# Fitting an antibody to a mixed hydrophobic and charged surface

Exposed aromatic and aliphatic side chains sit beside acids, bases and strand backbone at this site on a PiggyBac transposable element-derived protein domain-containing protein from oysters (Ostreidae). The chemical problem is to cover the greasy parts without stranding polar groups away from water. All structures and binding outcomes here come from computation, not measurement.

Target sequence: MDKLESLANTIGGTSGAGQLDRGNGKIVNWSFKGQLMGFEWKYIGICVDQATGETATAVKQSRAGSIEHSMRDLFQRLAARNAL

Starting antibody Fv: VH: EVQLVESGAEVKKPGASVKVSCKASGYTFTSYSIHWVRQAPGQRLEWMGWIDPDDGDTKYSQKFQDRVTITRDTSASTAYMELSSLRSEDTAIYYCARIGLVDEDDGGYTVKKLKDYWGQGTLVTVSS VL: QSALTQPASVSGSPGQSITISCTGTSSDFENYGSISWFQQHPGKAPKLMLYDVSKRLSGVSSRFSGSKSGNTASLTISGLQAEDEADYYCSSENEDNILVFGGGTKLTVL

Predicted starting complex, target first:
Amino acid sequence: MDKLESLANTIGGTSGAGQLDRGNGKIVNWSFKGQLMGFEWKYIGICVDQATGETATAVKQSRAGSIEHSMRDLFQRLAARNAL
Amino acid sequence: EVQLVESGAEVKKPGASVKVSCKASGYTFTSYSIHWVRQAPGQRLEWMGWIDPDDGDTKYSQKFQDRVTITRDTSASTAYMELSSLRSEDTAIYYCARIGLVDEDDGGYTVKKLKDYWGQGTLVTVSS
Amino acid sequence: QSALTQPASVSGSPGQSITISCTGTSSDFENYGSISWFQQHPGKAPKLMLYDVSKRLSGVSSRFSGSKSGNTASLTISGLQAEDEADYYCSSENEDNILVFGGGTKLTVL
Repeated sequence: MDKLESLANTIGGTSGAGQLDRGNGKIVNWSFKGQLMGFEWKYIGICVDQATGETATAVKQSRAGSIEHSMRDLFQRLAARNAL
Repeated sequence: EVQLVESGAEVKKPGASVKVSCKASGYTFTSYSIHWVRQAPGQRLEWMGWIDPDDGDTKYSQKFQDRVTITRDTSASTAYMELSSLRSEDTAIYYCARIGLVDEDDGGYTVKKLKDYWGQGTLVTVSS
Repeated sequence: QSALTQPASVSGSPGQSITISCTGTSSDFENYGSISWFQQHPGKAPKLMLYDVSKRLSGVSSRFSGSKSGNTASLTISGLQAEDEADYYCSSENEDNILVFGGGTKLTVL
């Protein structure tokens, strides 16, 4: 939790991607892409679980927020399937 | 309908702090960022920062980043701007603003239109 | 650190067209910036008029138009009216969500 938040706070640029081991070698691919949405830049975060193919997205004002919210939603989806 | 109502005028001495509130109504508070903008008498607009009320994320202008703190209370639908170590140059009107895309129904389709809403402004006077 | 330069004042007569310039000093303005224009009458809060260079908000007269070339954005007001007398500010927001206002231009209608 704190590690993901700290990593997300150091990310720069208009797009980025990386991985998170969610335990026992189960990998989540995360990415973000910036887009002008009216007045403001916003970031579209996407997280994909390699093992299950489950995917979640979030649109937030910050890079870190887009990843954190999409990851949180992904874990909720995995929990709903008993796939954590 | 959408309203941003700011706290009343304040008179402060140099070195003090001020905390201005911005109470939102008429919309889902956590769905839109709040900007803080100030204007000294006869001077330009200055952007101070924004907050995303959903998660409390903030960004600050480099000029103010060491003296400004922007927060929110989601249960009160209220954003706050606190400026510390006040100087006479901080005498200004402080505005909160919501600027964002709003979904509108147009002939069975949803379209996005940009809307801006401003608080009435809060005069902060810093004098000896 | 982007800076936006505007002329301090512009004047015109009723019915004329005028243009207010807004010049950025960094590649962020040129490549990534969202360019917006605000109008402010004395004693009132600013009002957003245009965003994304040329898009007007609902209720904004088509007499207001915007354009951008290189690192200069322009607000053009045609058919000047007395009510257009106000201060005008450009703004931009970069990829790091840093917003900046220009210095403002006082428009006088003579």

Residues are numbered sequentially along each chain, not by an antibody scheme. Each mutant is built on and compared with the current lead, initially the starting Fv.

## CDR-H1 and CDR-L3

The first mutant combines heavy-chain S33L+D103E with light-chain N97D, and the predicted effect is negative. Heavy-chain S33 hydrogen-bonds to target Q61, light-chain N97 bonds to the backbone of target W41, and heavy-chain D103 has no stable partner. Leucine and aspartate lack those side-chain donors, but the mutant cannot be placed reliably and no swap is isolated.

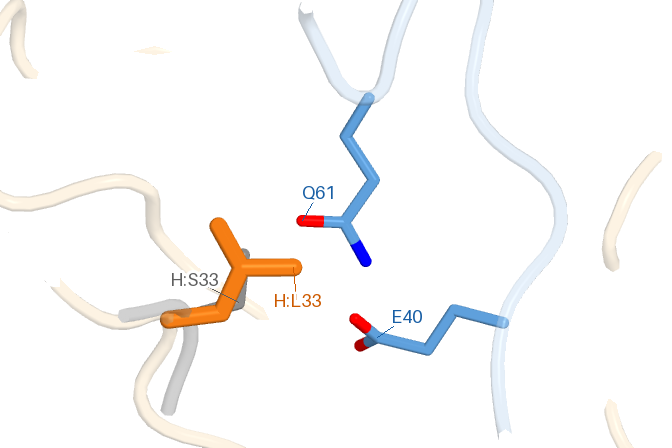
Heavy-chain S33L is overlaid on the earlier pose near target E40 and Q61, with the old side chain gray, the new one orange and target residues blue. These views use one predicted model apiece and draw its polar contacts as dashes; the description keeps to bonds found in a majority of the models.

Light-chain L99F has a positive predicted effect and becomes the current lead. Both side chains rest against target F39, but a ring probably offers it a broader surface. Nearby, light-chain E93 gains contact with target W41, while heavy-chain L101 loses target M37.

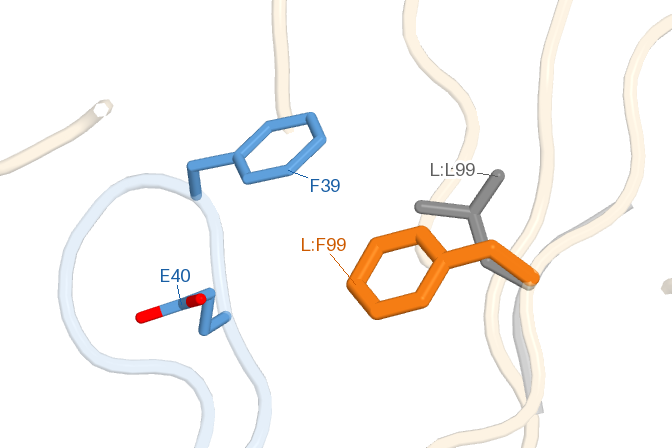
Light-chain L99F is shown with target F39 and E40.

For heavy-chain S33N, the predicted effect is neutral, and serine stays. Asparagine keeps the hydrogen bond to target Q61 and adds bonding and packing with target E40. Extra polar contacts may only repay the cost of shedding water.

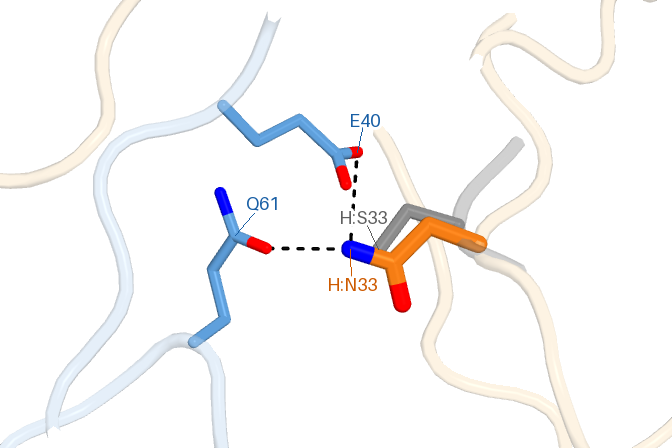
Heavy-chain S33N is shown with target E40 and Q61.

## Around target F39 and W41

Heavy-chain D54Y with light-chain N94F+F99P gives a strongly negative predicted effect and no dependable pose. Heavy-chain D54 can no longer form its salt bridge to target K60, light-chain F99 loses the ring that meets target F39, and light-chain N94, which only grazes target W41, grows bulky. Proline may also distort the loop, though the causes cannot be separated.

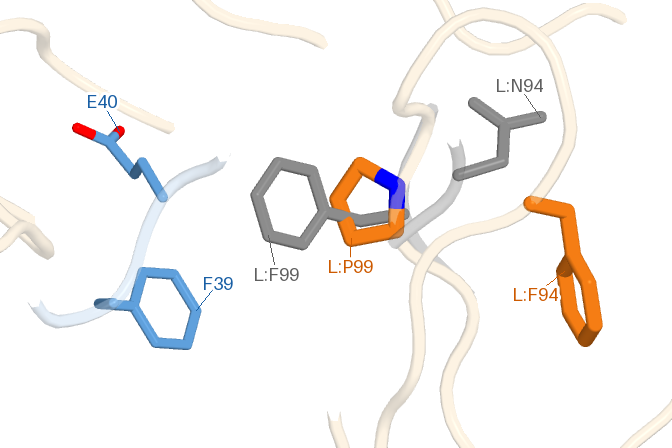
Light-chain F99P and N94F are overlaid on the earlier pose near target F39 and E40.

The predicted effect is also strongly negative for heavy-chain L114F with light-chain Y32G+N94H. In the lead, heavy-chain L114 lies against target G38 and F39, light-chain Y32 covers target W41, and light-chain N94 skims it. The mutant's placement is uncertain; crowding one spot while stripping a ring from another is a plausible cause.

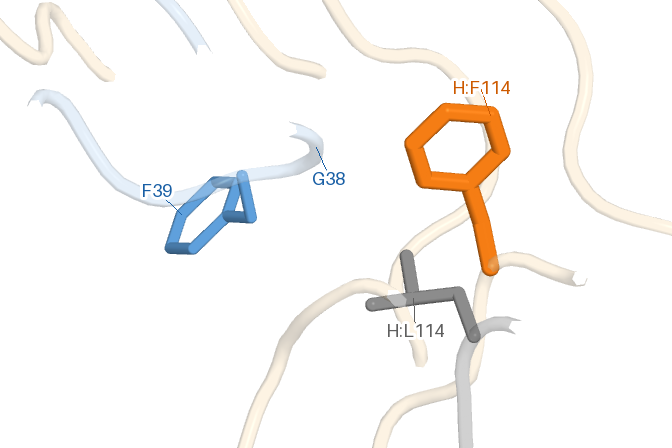
Heavy-chain L114F is shown with target G38 and F39.

Next comes heavy-chain S33K+I99A with light-chain E95Y, whose predicted effect is large and negative. The swaps alter a hydrogen-bond partner of target Q61, shrink the heavy-chain isoleucine against target F39, and remove the light-chain salt bridge to target R63. With no trustworthy pose and simultaneous changes, none can be singled out.

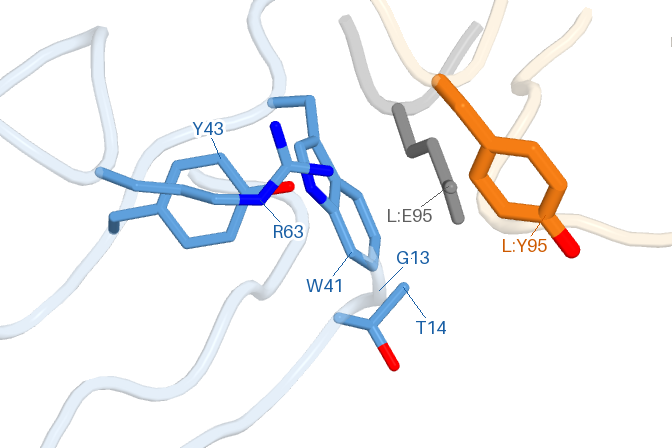
Light-chain E95Y is overlaid on the earlier pose near target T14, W41, Y43 and R63.

## CDR-H2 and CDR-H3

On its own, heavy-chain D57Y has a negative predicted effect. The aspartate hydrogen-bonds to target S62, and the mutant has no well-defined pose. Tyrosine probably cannot reproduce that short-range bond with its distant hydroxyl.

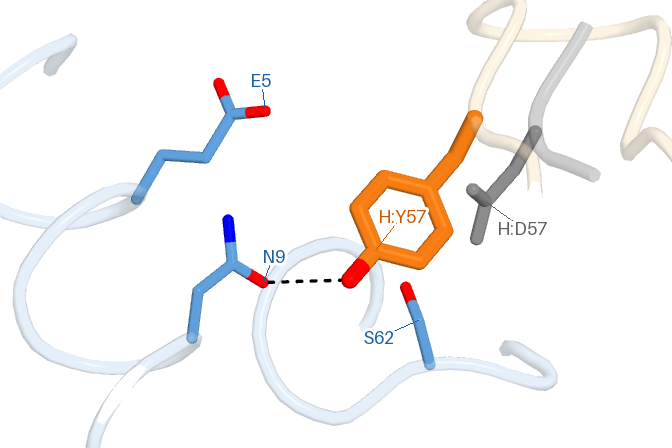
Heavy-chain D57Y is shown with target E5, N9 and S62.

Heavy-chain I99R likewise yields a negative predicted effect, with the docking left uncertain. Isoleucine sits against target F39, where a long, charged side chain would probably be costly to bury, even with acidic target E40 nearby.

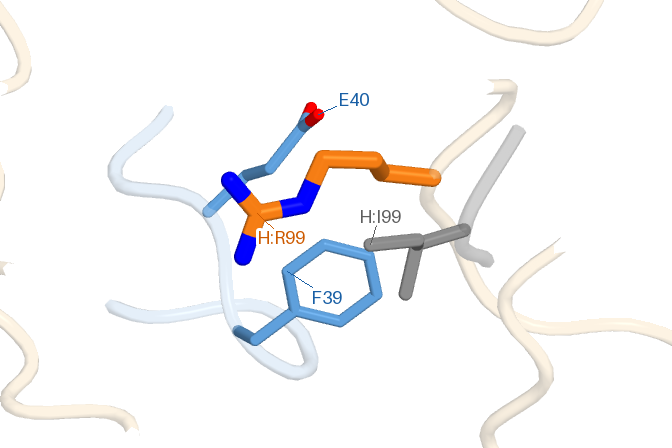
Heavy-chain I99R is shown with target F39 and E40.

With heavy-chain D55I, the predicted effect is strongly negative. Aspartate both touches and hydrogen-bonds to target H69. Isoleucine's side chain cannot make that bond and removes a charge near target K60, which may explain why no convincing pose emerges.

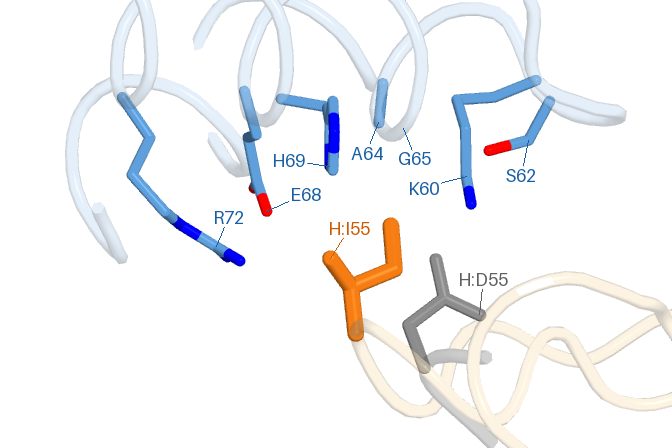
Heavy-chain D55I is shown with target residues including K60, S62 and H69.

## The light-chain side of the interface

Light-chain E95F has a strongly positive predicted effect and is carried forward. Glutamate touches target G13 and T14 and forms a salt bridge with target R63. Phenylalanine gives up G13 and the bridge, keeps T14 and the backbone hydrogen bond to target Y43, and adds packing on target W41. Covering tryptophan appears to be worth more than this ion pair, and the earlier mutant containing light-chain E95Y evidently does not rule out rings here.

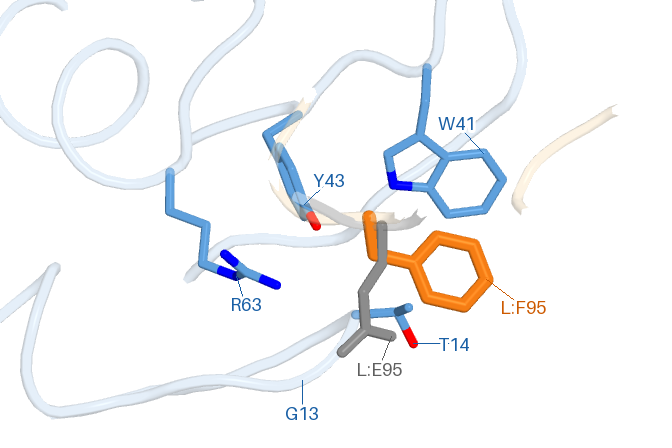
Light-chain E95F is shown with target G13, T14, W41, Y43 and R63.

Combining heavy-chain D52E with light-chain S36V+E93V produces a positive predicted effect and a new lead. The longer heavy-chain acid retains its salt bridge to target K60, now lies along target K60 and Q61, and bonds to the Q61 backbone. Light-chain V36 meets target F39, as serine did. Light-chain V93 keeps contact with target W41 but loses the bond to its backbone and the contact with target E40. Better reach, greasier packing and removing an acid beside E40 could all contribute.

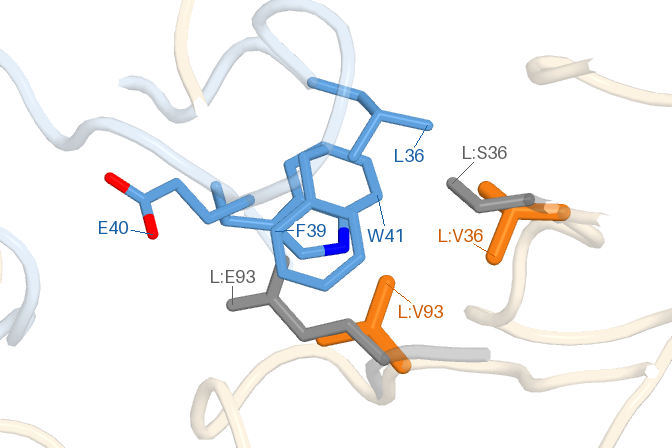
Light-chain E93V and S36V are shown with target L36, F39, E40 and W41.

The predicted effect of light-chain G33N is neutral, so the lead is unchanged. Glycine has no lasting target contact and asparagine merely brushes target L36, consistent with a peripheral position.

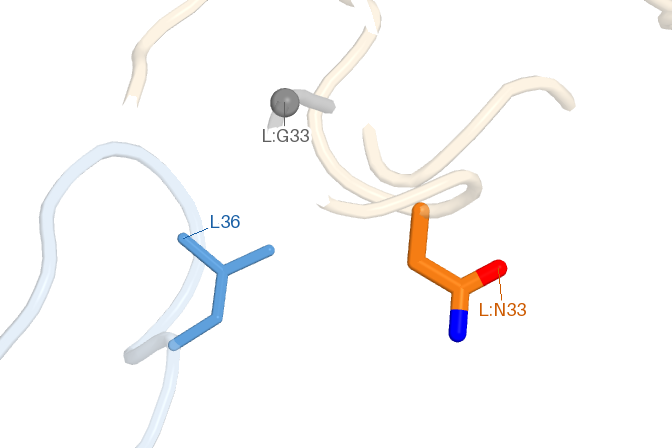
Light-chain G33N is shown near target L36, with the old binder overlaid on the new pose.

## Loops around target E40 and Q61

Heavy-chain L101N+L114A with light-chain F99L has a negative predicted effect. Heavy-chain position 101 trades packing on target M37 and G38 for a hydrogen bond to target E40, and heavy-chain A114 scarcely reaches G38. Light-chain L99 keeps target F39 but loses E40. Heavy-chain D54 also loses its bridge to target K60 as CDR-H2 contacts shift. Thinner hydrophobic cover is a likely cause.

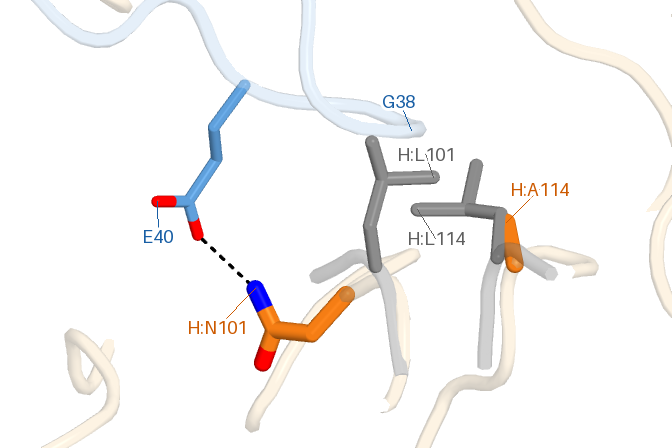
Heavy-chain L101N and L114A are shown near target G38 and E40, with the old binder overlaid on the new pose.

For heavy-chain D103E with light-chain G33N+N97G, the predicted effect is positive, and all are adopted. Heavy-chain position 103 still has no stable partner, and light-chain N33 again just grazes target L36. Light-chain G97 gives up packing on target W41 and hydrogen bonds to the backbone of target W41 and Q61, while heavy-chain W50 gains a bond to Q61. These contacts do not readily explain the gain.

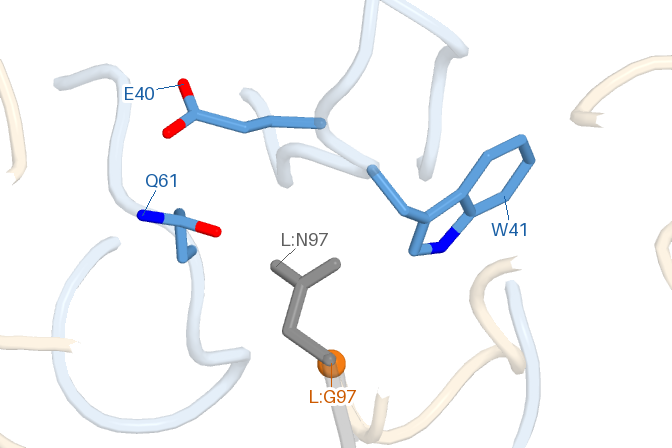
Light-chain N97G is shown with target E40, W41 and Q61.

Heavy-chain I99E brings a negative predicted effect. Glutamate still touches target F39 but puts its charge close to target E40, and heavy-chain L101 loses contact with target M37 and G38. Repulsion may contribute, but since arginine also fares poorly, the position probably prefers an uncharged, greasy side chain.

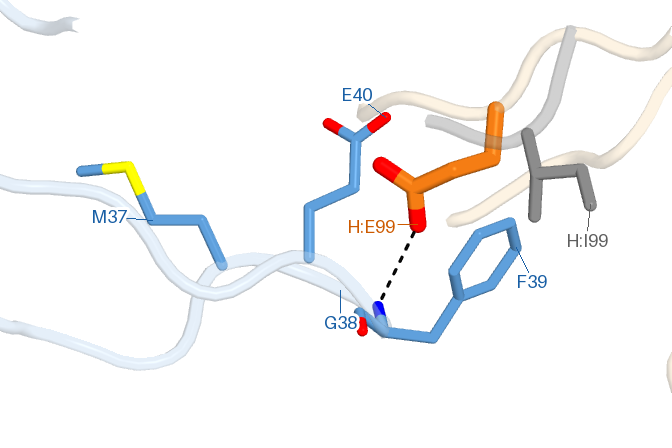
Heavy-chain I99E is shown with target M37, G38, F39 and E40.

The predicted effect of heavy-chain S33L+W50T+E52Q is negative. Heavy-chain L33 exchanges the bond to target Q61 for packing and a backbone hydrogen bond with target E40. Heavy-chain T50 hardly reaches Q61, which tryptophan both covered and bonded. Heavy-chain Q52 keeps its packing and Q61 backbone bond, but trades the target K60 salt bridge for a hydrogen bond to target K42. Heavy-chain H35 also loses target F39 and E40. The new contacts apparently do not offset these losses.

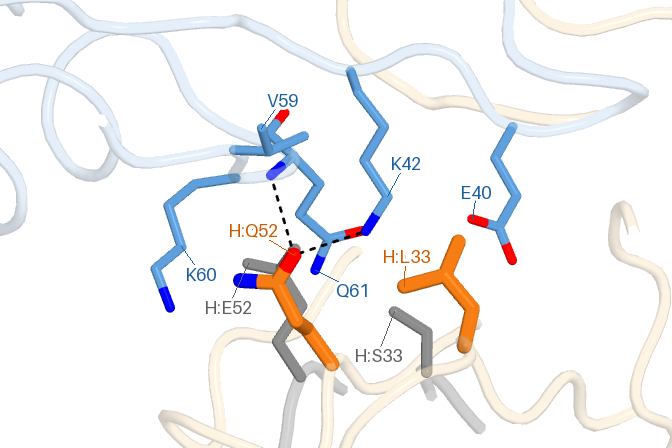
Heavy-chain E52Q and S33L are shown with target E40, K42, K60 and Q61.

## The resulting complex

The best design carries heavy-chain D52E+D103E and light-chain G33N+S36V+E93V+E95F+N97G+L99F. It is predicted to bind far better than the starting Fv, with a confidently modelled interface.

Its sequence: VH: EVQLVESGAEVKKPGASVKVSCKASGYTFTSYSIHWVRQAPGQRLEWMGWIEPDDGDTKYSQKFQDRVTITRDTSASTAYMELSSLRSEDTAIYYCARIGLVEEDDGGYTVKKLKDYWGQGTLVTVSS VL: QSALTQPASVSGSPGQSITISCTGTSSDFENYNSIVWFQQHPGKAPKLMLYDVSKRLSGVSSRFSGSKSGNTASLTISGLQAEDEADYYCSSVNFDGIFVFGGGTKLTVL

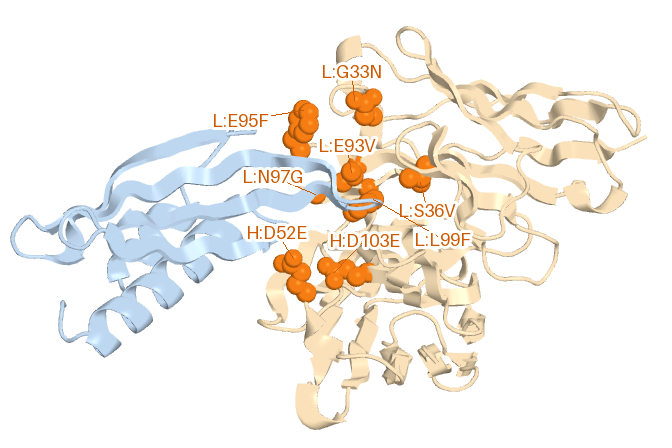
The whole complex shows the target in pale blue and the binder in pale orange, with side chains that differ from the start as orange spheres.

## What this target wants

The predictions favor hydrophobic cover over the target's M37–W41 stretch. Target F39 is surrounded by heavy-chain I99 and light-chain V36, F38 and F99; target W41 meets light-chain V93 and F95; and heavy-chain L101 and L114 cover target G38. Phenylalanine at light-chain 95 and 99 has the clearest support, each having been tested alone.

Around target K60, S62 and H69, the predictions favor CDR-H2 acids, especially heavy-chain D55 and D57, with E52 and D54 supported only by combined swaps. Target Q61 is met by heavy-chain W50 and a small polar residue at heavy-chain 33, while heavy-chain H35 bonds to target E40.

The modelled outcomes argue against charge at heavy-chain 99, hydrophobic or aromatic replacements for heavy-chain D55 and D57, and shrinking several core side chains together. Added hydrogen bonds alone do not guarantee a predicted gain.